Client: The target is a CheW-like domain-containing protein from Alphaproteobacteria: MTQRAPQSDLPDSIHGYEESLDYVTIMIGEQMLGLPIGRVHDVFIANRITRVPRAPSEIVGLLNLRGRVVTAICLRKRLGRSVVEAADCNEKLELTAVGIDHEGEAYALIVDAVGEVMRLDRSTLETLPAHLDRSWSALATGVHRLDDRLLVVLDMDAVLKIDLPVAA

The starting nanobody, numbered sequentially along the chain, is: EVQLVESGGGLVKPGGSLRLSCAASGFTIILYDLFWFRQAPGKEREFVSAIDPFGDTEYADSVKGRFTISRDNAKNSLYLQMNSLRAEDTAVYYCVTERTTPWKTEDYWGQGTLVTVSS

Structure prediction before any mutation:
């Protein structure tokens, strides 16, 4: 690795908030979701996904990212949204993806859109509203209230337990 | 193929203004720290400004109050607004991106755009 010229000019922390929560925002339908930024390692357009026969429906397939095999997961299907309402992740040539790491394995989470990076105060994190679908509530840890909508915070570990033998 | 293409440089009189742009292609800048560096003839490259994914900024003392860095993730672009330009701002300006992932650290540099400040 080349010596980082920016390291001498960028402080270790541009700000000192120790009680902040940092997210990459994504969309599934009209719902805004927050992914903890420490779990997100890339945002990219996925293509050339190789389907895996007899995999759970949430698995779009495998892709090659710079020589590594990455499992692509359709977040819409993982959350239990209707296949008819969503464009099938397997029918698109190019998919918006968020690269994540879990227990040393690389995954790509297929999402409808990626928004921005957002820093929110931990004190504004609230429990999930009662009207959320129970399948969603198993995959989320809380919400933040924004000016015009809720940001639903995903439990990344729960989302990635697709490989467990659970009656999905 | 990853590219950073700077534009907006040119000849300007002292006290004038320029706006530099940097368009990224082949990757998405949203998670990257973004930088402007410059190099005057016969000198080492020096830091000018930085903006992180959250929008927090830093500036070299020599440009504070005169230069403003910004990012537009939707356009995959980085900008530098340069006001109150001085002769010592004459340099080639480089757009730089940097990101560390568990897989590797990546930094990308543009080809540079020349800014000349003279009477």
């Amino acid at each position: 690795m080349t010596q980082r010229a920016p390291q001498s000019d960028l402080p270790d922390s541009i700000h000192g908030y120790e009680e902040s929560l940092d997210y990459v925002t994504i969309m599934i339908g009209e719902q805004m979701l927050g992914l903890p930024i420490g779990r997100v390692h890339d945002v990219f357009i996925a293509n050339r996904i190789t389907r895996v026969p007899r995999a759970p429906s949430e698995i779009v397939g495998l892709l090659n990212l710079r020589g590594r095999v990455v499992t692509a997961i359709c977040l819409r299907k993982r959350l239990g949204r209707s296949v008819v309402e969503a464009a099938d992740c397997n029918e698109k040539l190019e998919l918006t993806a968020v690269g994540i790491d879990h227990e040393g394995e690389a995954y790509a989470l297929i999402v409808d859109a990626v928004g921005e990076v957002m820093r929110l105060d931990r004190s504004t994190l609230e429990t999930l509203p009662a009207h959320l679908d129970r399948s969603w509530s198993a995959l989320a840890t809380g919400v933040h209230r924004l000016d015009d909508r809720l940001l639903v915070v995903l439990d990344m570990d729960a989302v990635l337990k697709i490989d467990l033998p659970v009656a999905a | 193929e990853v590219q950073l293409v700077e534009s907006g440089g040119g000849l300007v009189k002292p006290g004038g203004s320029l706006r530099l742009s940097c368009a990224a292609s082949g990757f998405t800048i949203i998670l990257y720290d973004l930088f402007w560096f410059r190099q005057a003839p016969g000198k080492e490259r020096e830091f000018v400004s930085a903006i992180d994914p959250f929008g927090d900024t830093e500036y070299a003392d020599s440009v504070k109050g005169r230069f403003t860095i910004s990012r537009d993730n939707a356009k995959n672009s980085l900008y530098l607004q340069m006001n109150s330009l001085r002769a010592e701002d004459t340099a080639v300006y480089y757009c730089v991106t940097e990101r560390t992932t568990p897989w590797k650290t990546e930094d990308y540099w543009g080809q540079g755009t020349l800014v000349t400040v003279s009477s």

Consultant: All structures here are computed, and the binding verdicts come from those models rather than from measurements.

Client: The first step gives the binder aspartate in place of Leu31 in CDR1 and serine in place of Asp107 in CDR3. Leu31 rests against the target's Ile37, Val40, Asp42 and Val43, while Asp107 has no stable contact. Is this neutral as far as binding goes?

Consultant: No, it's predicted to be detrimental, so the starting design remains the baseline. The variant cannot be placed reliably, leaving its contacts unknown. A carboxylate probably suits a greasy patch beside target Asp42 poorly, though Ser107 may share the blame.

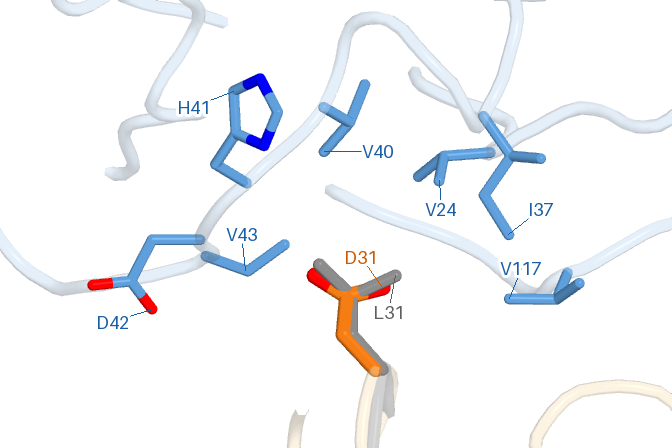
Aspartate in place of Leu31, overlaid on the earlier pose near target Ile37, Val40, Asp42 and Val43, with the old side chain gray, the new orange and target residues blue. Here and below, any dashes link polar atoms that lie close in one sampled model; the description keeps to bonds found in a majority of the models.

Client: Binder Phe35 in CDR1 touches target Leu10, and Thr101 in CDR3 touches target His41. True or false: glutamate in place of Phe35 and asparagine in place of Thr101 would boost affinity.

Consultant: True, predicted affinity goes up, and both carry forward. Glu35 forms a salt bridge with target Arg4, and Asn101 hydrogen-bonds to target Asp42. The binder repositions, losing contacts with target Val40 and Met118 but bringing its Trp103 against target Asp42, Phe44 and Val70. Either polar pairing, or the reseated tryptophan, could account for the gain.

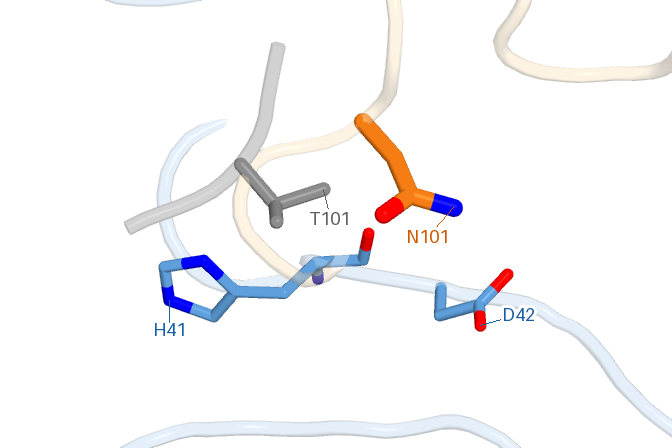
Asparagine in place of Thr101 beside target His41 and Asp42, with the old binder overlaid on the new pose.

Client: Any binding benefit from arginine in place of Gly55 in CDR2 and aspartate in place of Lys104 in CDR3? Neither old residue consistently reaches the target.

Consultant: Yes, a predicted benefit, and this becomes the baseline. Arg55 makes a salt bridge with target Glu116, and Asp104 lies against target Arg66. Binder Ile30 also reaches target Val114, and the backbone of binder Trp103 hydrogen-bonds to that same Arg66. Better charge matching is a plausible reason at either site.

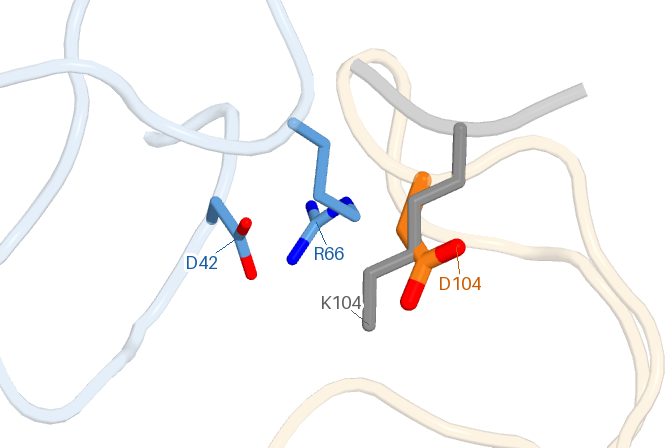
Aspartate in place of Lys104, with target Asp42 and Arg66.

Client: In CDR3, Pro102 touches target His41, and Asp104 meets target Arg66. Gain, loss or no change from leucine in place of Pro102 and glutamate in place of Asp104?

Consultant: Essentially no change in the prediction, so the baseline stays. Glu104 still meets target Arg66, while Leu102 only grazes target His41 and Asp42. The binder moves, and its Ile30 and Trp103 lose the contacts they just gained. Keeping the negative charge may help explain the level result.

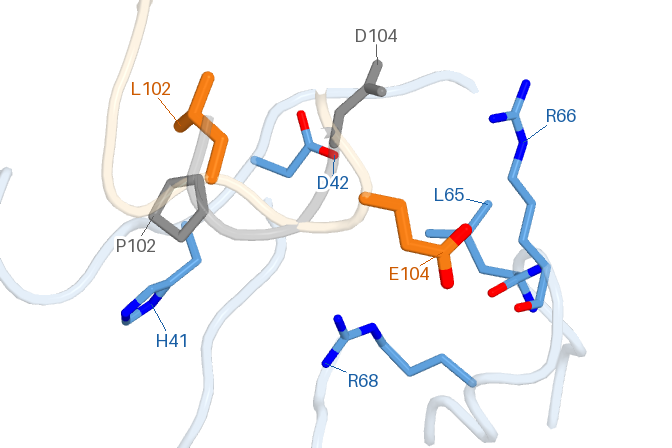
Leucine in place of Pro102 and glutamate in place of Asp104, near target His41, Asp42 and Arg66.

Client: In CDR2, Phe54 lies against target Asp22, Val117 and Arg119, and Arg55 pairs with target Glu116. Would tyrosine in place of Phe54 and glycine in place of Arg55 help or hurt?

Consultant: Neither, really, as modelled, and neither is kept. In an adjusted pose, Tyr54 retains the ring's contacts and adds a hydrogen bond to target Asp22, while the salt bridge disappears. These effects may cancel, or both may be small.

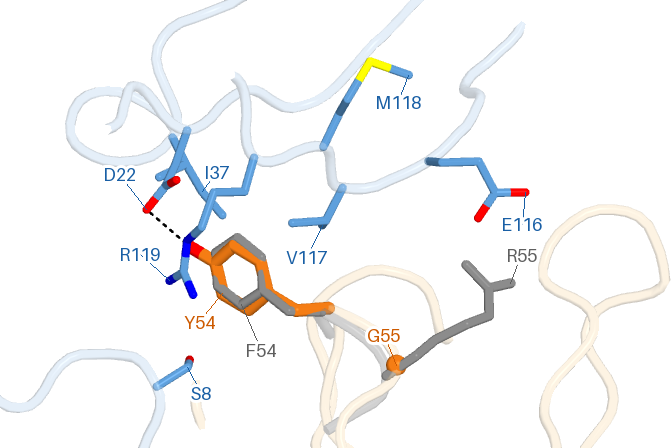
Tyrosine in place of Phe54 and glycine in place of Arg55, with target Asp22, Glu116, Val117 and Arg119.

Client: Next come glutamine in place of Phe54 and isoleucine in place of Trp103. Phe54 has the contacts just described. Trp103, in CDR3, nestles among target residues including Phe44, Leu65, Arg68, Val70 and Ile100, and hydrogen-bonds to target His41, Arg66 and Asp101. Will the binder engage more strongly?

Consultant: No, less strongly by prediction, so the baseline holds. Gln54 keeps the same neighbours and hydrogen-bonds to target Asp22, but the binder shifts and Ile103 touches only target Asp101. Isoleucine probably cannot fill the space that the broad indole ring occupies, although a cost from Gln54 cannot be excluded.

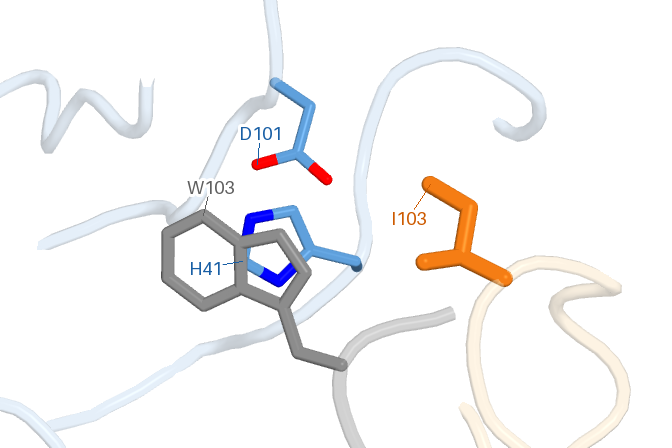
Isoleucine in place of Trp103 near target His41 and Asp101, with the old binder overlaid on the new pose.

Client: Are leucine in place of Ile51 and methionine in place of Trp103 neutral for binding? Ile51, in CDR2, has no lasting target contact, and Trp103 occupies that pocket.

Consultant: No, they're predicted to be highly detrimental, and both are dropped. Leu51 still has no regular partner. Met103 merely brushes target Arg68, and in the altered pose binder Asp104 leaves target Arg66. This suggests that a flexible hydrophobic chain cannot replace tryptophan's flat surface and hydrogen-bond donor.

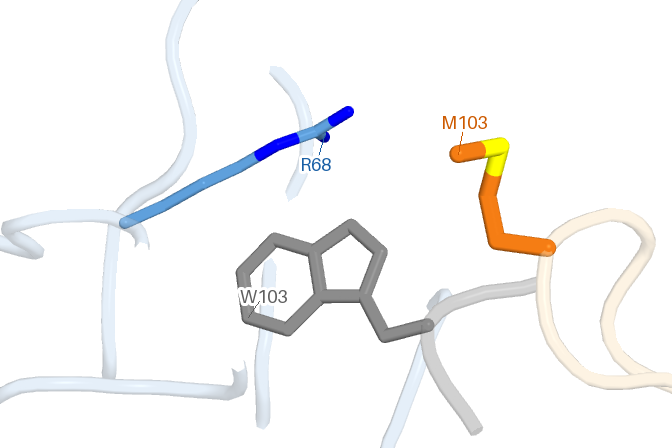
Methionine in place of Trp103 near target Arg68, with the old binder overlaid on the new pose.

Client: Thr28 in CDR1 touches target Val43, and Pro102 in CDR3 touches target His41. True or false: leucine in place of each would boost affinity.

Consultant: True, computed affinity goes up, giving a new baseline. Leu28 spans target Val43, Phe44 and Ile45. Leu102 forms a backbone-to-backbone hydrogen bond with target His41, plausibly because leucine has the amide hydrogen that proline lacks. As the binder resettles, its Ile30 leaves target Val117 and its Leu31 leaves target Ile37. Wider hydrophobic coverage of the target strand probably helps, but neither change is tested alone.

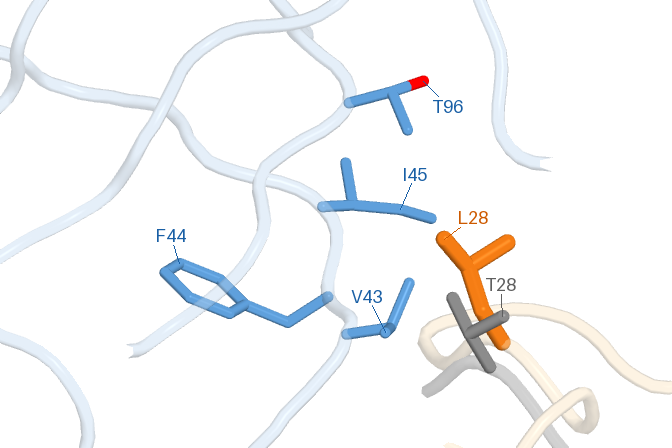
Leucine in place of Thr28, with target Val43, Phe44 and Ile45.

Client: Any binding benefit from isoleucine in place of Pro53 and glycine in place of Arg55? In CDR2, the proline touches target Val117 and the arginine pairs with target Glu116.

Consultant: No predicted benefit, no harm, and the baseline stands. Ile53 keeps the contact with target Val117, while Gly55 gives up the salt bridge. That bridge again looks dispensable, perhaps because water competes for such charges.

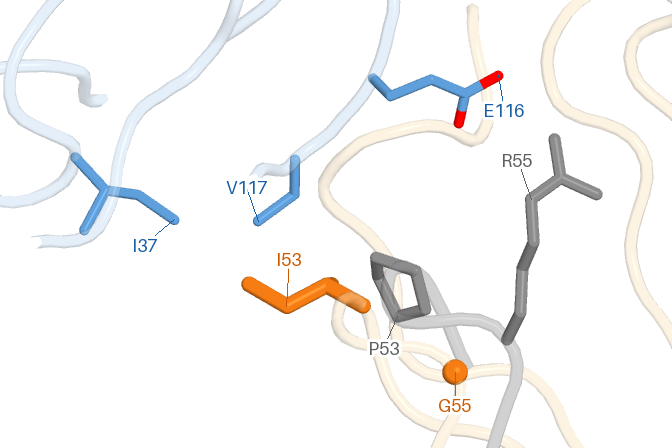
Isoleucine in place of Pro53 and glycine in place of Arg55, with target Ile37, Glu116 and Val117.

Client: Still in CDR2, Phe54 meets target Asp22, Val117 and Arg119, and Asp56 lies against target Arg4, making a backbone hydrogen bond. Gain, loss or no change from isoleucine in place of Phe54 and glutamine in place of Asp56?

Consultant: No real change is predicted, so neither is adopted. Ile54 retains target Val117 and Arg119, while Gln56 leaves target Arg4 and just skims Arg119. An aromatic ring seems optional at position 54, and the contacts don't explain why the losses cost so little.

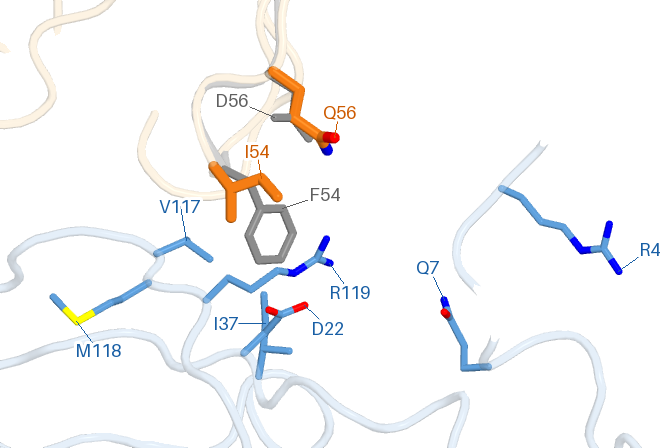
Isoleucine in place of Phe54 and glutamine in place of Asp56, with target Arg4, Asp22, Val117 and Arg119.

Client: Leu31 in CDR1 now touches target Asp42 and Val43, and Leu102 in CDR3 has its backbone bond to target His41. Will proline in place of Leu31 and valine in place of Leu102 let the binder engage more strongly?

Consultant: No, less strongly in the model, so both leucines stay. Pro31 touches only target Val43, and Val102 meets target His41 without the bond. The binder shifts, gaining hydrogen bonds to target Asp42 and Val43, but its Leu28 and Ile30 lose some packing. Rigid proline and beta-branched valine may each distort their loop.

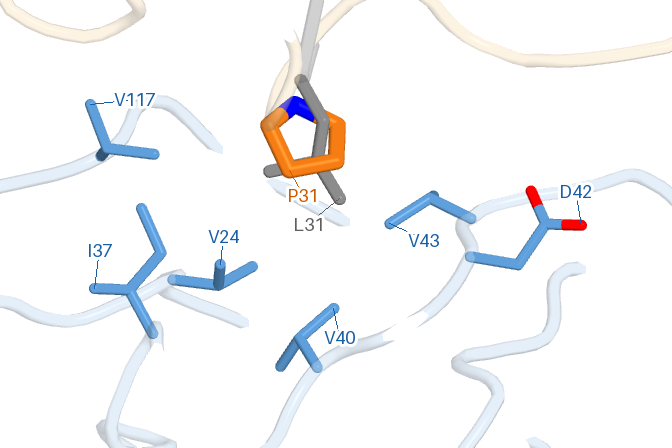
Proline in place of Leu31, with target Ile37, Val40, Asp42 and Val43.

Client: Ile30 in CDR1 sits against target Val43, Val114 and Glu116, and Glu58 in CDR2 has a salt bridge with target Arg4. Are arginine in place of Ile30 and asparagine in place of Glu58 neutral?

Consultant: No, they're expected to be detrimental, and the baseline is unchanged. Arg30 touches target Val114 and hydrogen-bonds to the backbone there and at Gly115, while Asn58 contacts target Ala5. With the pose altered, binder Trp103 loses target Phe44. The new bonds apparently fail to repay the lost hydrophobic contact and charge pairing.

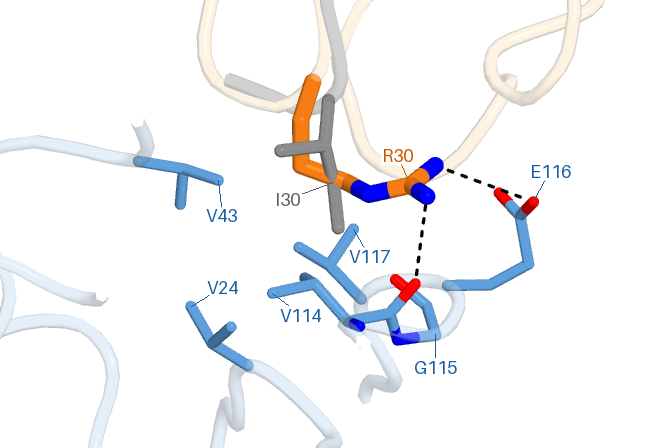
Arginine in place of Ile30, with target Val43, Val114, Gly115 and Glu116.

Client: Leu28 in CDR1 covers target Val43, Phe44 and Ile45, and Pro53 in CDR2 meets target Val117. True or false: valine in place of Leu28 and isoleucine in place of Pro53 would boost affinity.

Consultant: False; predicted affinity stays about level, so the baseline remains. Val28 covers the same stretch, Ile53 lightly brushes target Ile37 and Val117, and binder Ile30 regains that valine. A smaller hydrophobic side chain seems sufficient at position 28.

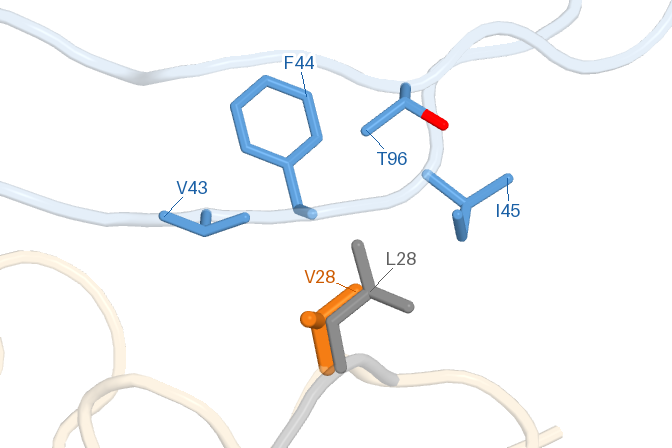
Valine in place of Leu28, with target Val43, Phe44 and Ile45.

Client: Any binding benefit from serine in place of Ile30 and lysine in place of Trp103? The isoleucine contacts target Val43, Val114 and Glu116, and the tryptophan fills its pocket, bonded to target Asp101.

Consultant: None. The pair is a large predicted liability and is discarded. Ser30 only grazes target Val114, Gly115 and Val117, and Lys103 finds no stable partner. The displaced binder loses packing at its Leu102 and Asp104, and its Arg99 approaches the like-charged target Arg66. Serine is probably too small and polar, and lysine's charge costly to bury.

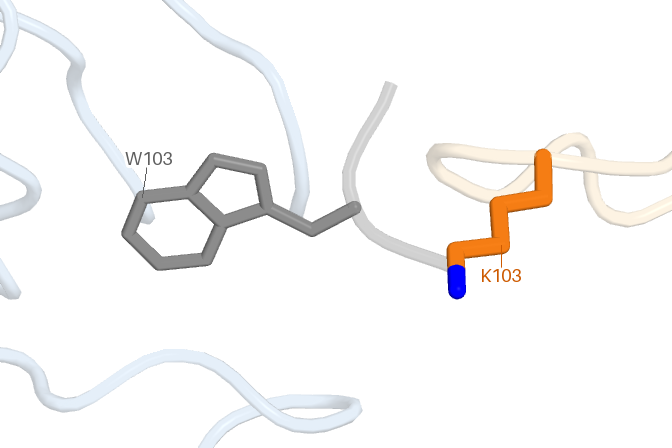
Lysine in place of Trp103, with the old binder overlaid on the new pose and no target residue near enough to draw.

Client: Gain, loss or no change from tryptophan in place of Pro53, which touches target Val117, together with lysine in place of Trp103, the pocket's occupant?

Consultant: A large predicted loss, so neither carries forward. Trp53 reaches target Ile37 and Val117, and in the new pose binder Arg99 pairs with target Asp42, but Lys103 again has no lasting contact. Extra contacts elsewhere apparently cannot make up for vacating the pocket.

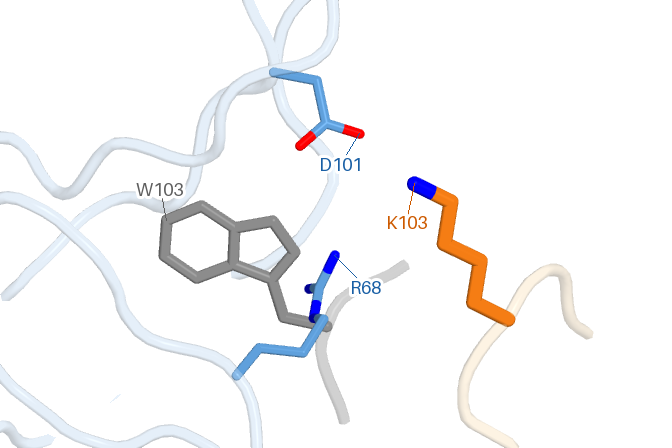
Lysine in place of Trp103 near target Arg68 and Asp101, with the old binder overlaid on the new pose.

Client: Would serine in place of Leu28 and glycine in place of Arg55 help or hurt? The leucine spans target Val43 to Ile45, and the arginine pairs with target Glu116.

Consultant: Hurt, the prediction says, so the baseline stays. Ser28 touches only target Val43 and the salt bridge goes, though a shift returns binder Leu31 to target Ile37. Since Gly55 appears in earlier level results, lost hydrophobic coverage at position 28 is the likelier cause.

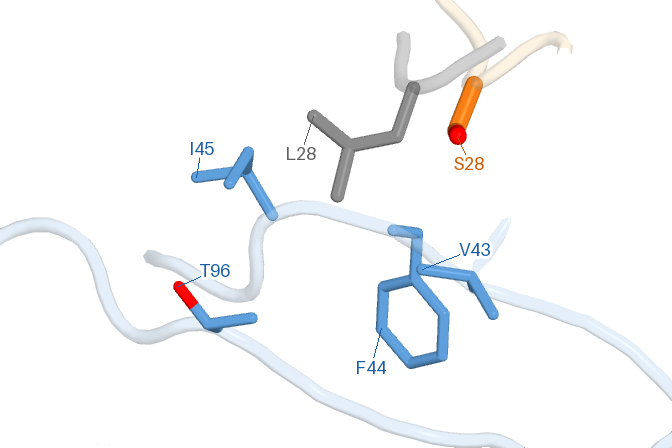
Serine in place of Leu28, with target Val43, Phe44 and Ile45.

Client: Which design is best overall?

Consultant: The one from the eighth step, predicted to bind far better than the start, with a confidently modelled interface. Its new residues are Leu28, Glu35, Arg55, Asn101, Leu102 and Asp104: EVQLVESGGGLVKPGGSLRLSCAASGFLIILYDLEWFRQAPGKEREFVSAIDPFRDTEYADSVKGRFTISRDNAKNSLYLQMNSLRAEDTAVYYCVTERTNLWDTEDYWGQGTLVTVSS

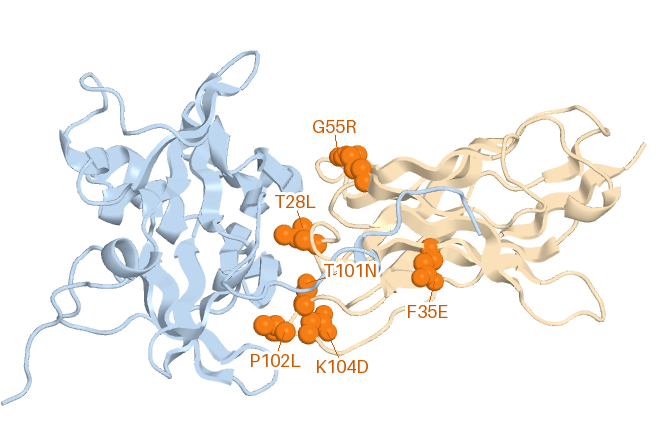
The final complex, with the target pale blue, the binder pale orange and side chains that differ from the start as orange spheres.

Client: What does this target want from a binder?

Consultant: Above all, the predictions favor tryptophan at binder position 103, seated among target Phe44, Leu65, Val70 and Ile100 and hydrogen-bonded to target Asp101. Beside it, they favor Asn101 against target Asp42, Leu102 bonding through its backbone to target His41, and an acidic residue at 104 facing target Arg66. In CDR1, they favor aliphatic side chains around target Val43: leucine or valine at 28, isoleucine at 30 and leucine at 31.

CDR2 looks more tolerant, accepting isoleucine at 53, tyrosine or isoleucine at 54 and glycine at 55, though Glu58 opposite target Arg4 may be worth keeping. Because the changes come in pairs, individual preferences remain inferences. The predictions argue against replacing Trp103, putting small polar or charged residues on CDR1's hydrophobic face, or combining proline at 31 with valine at 102.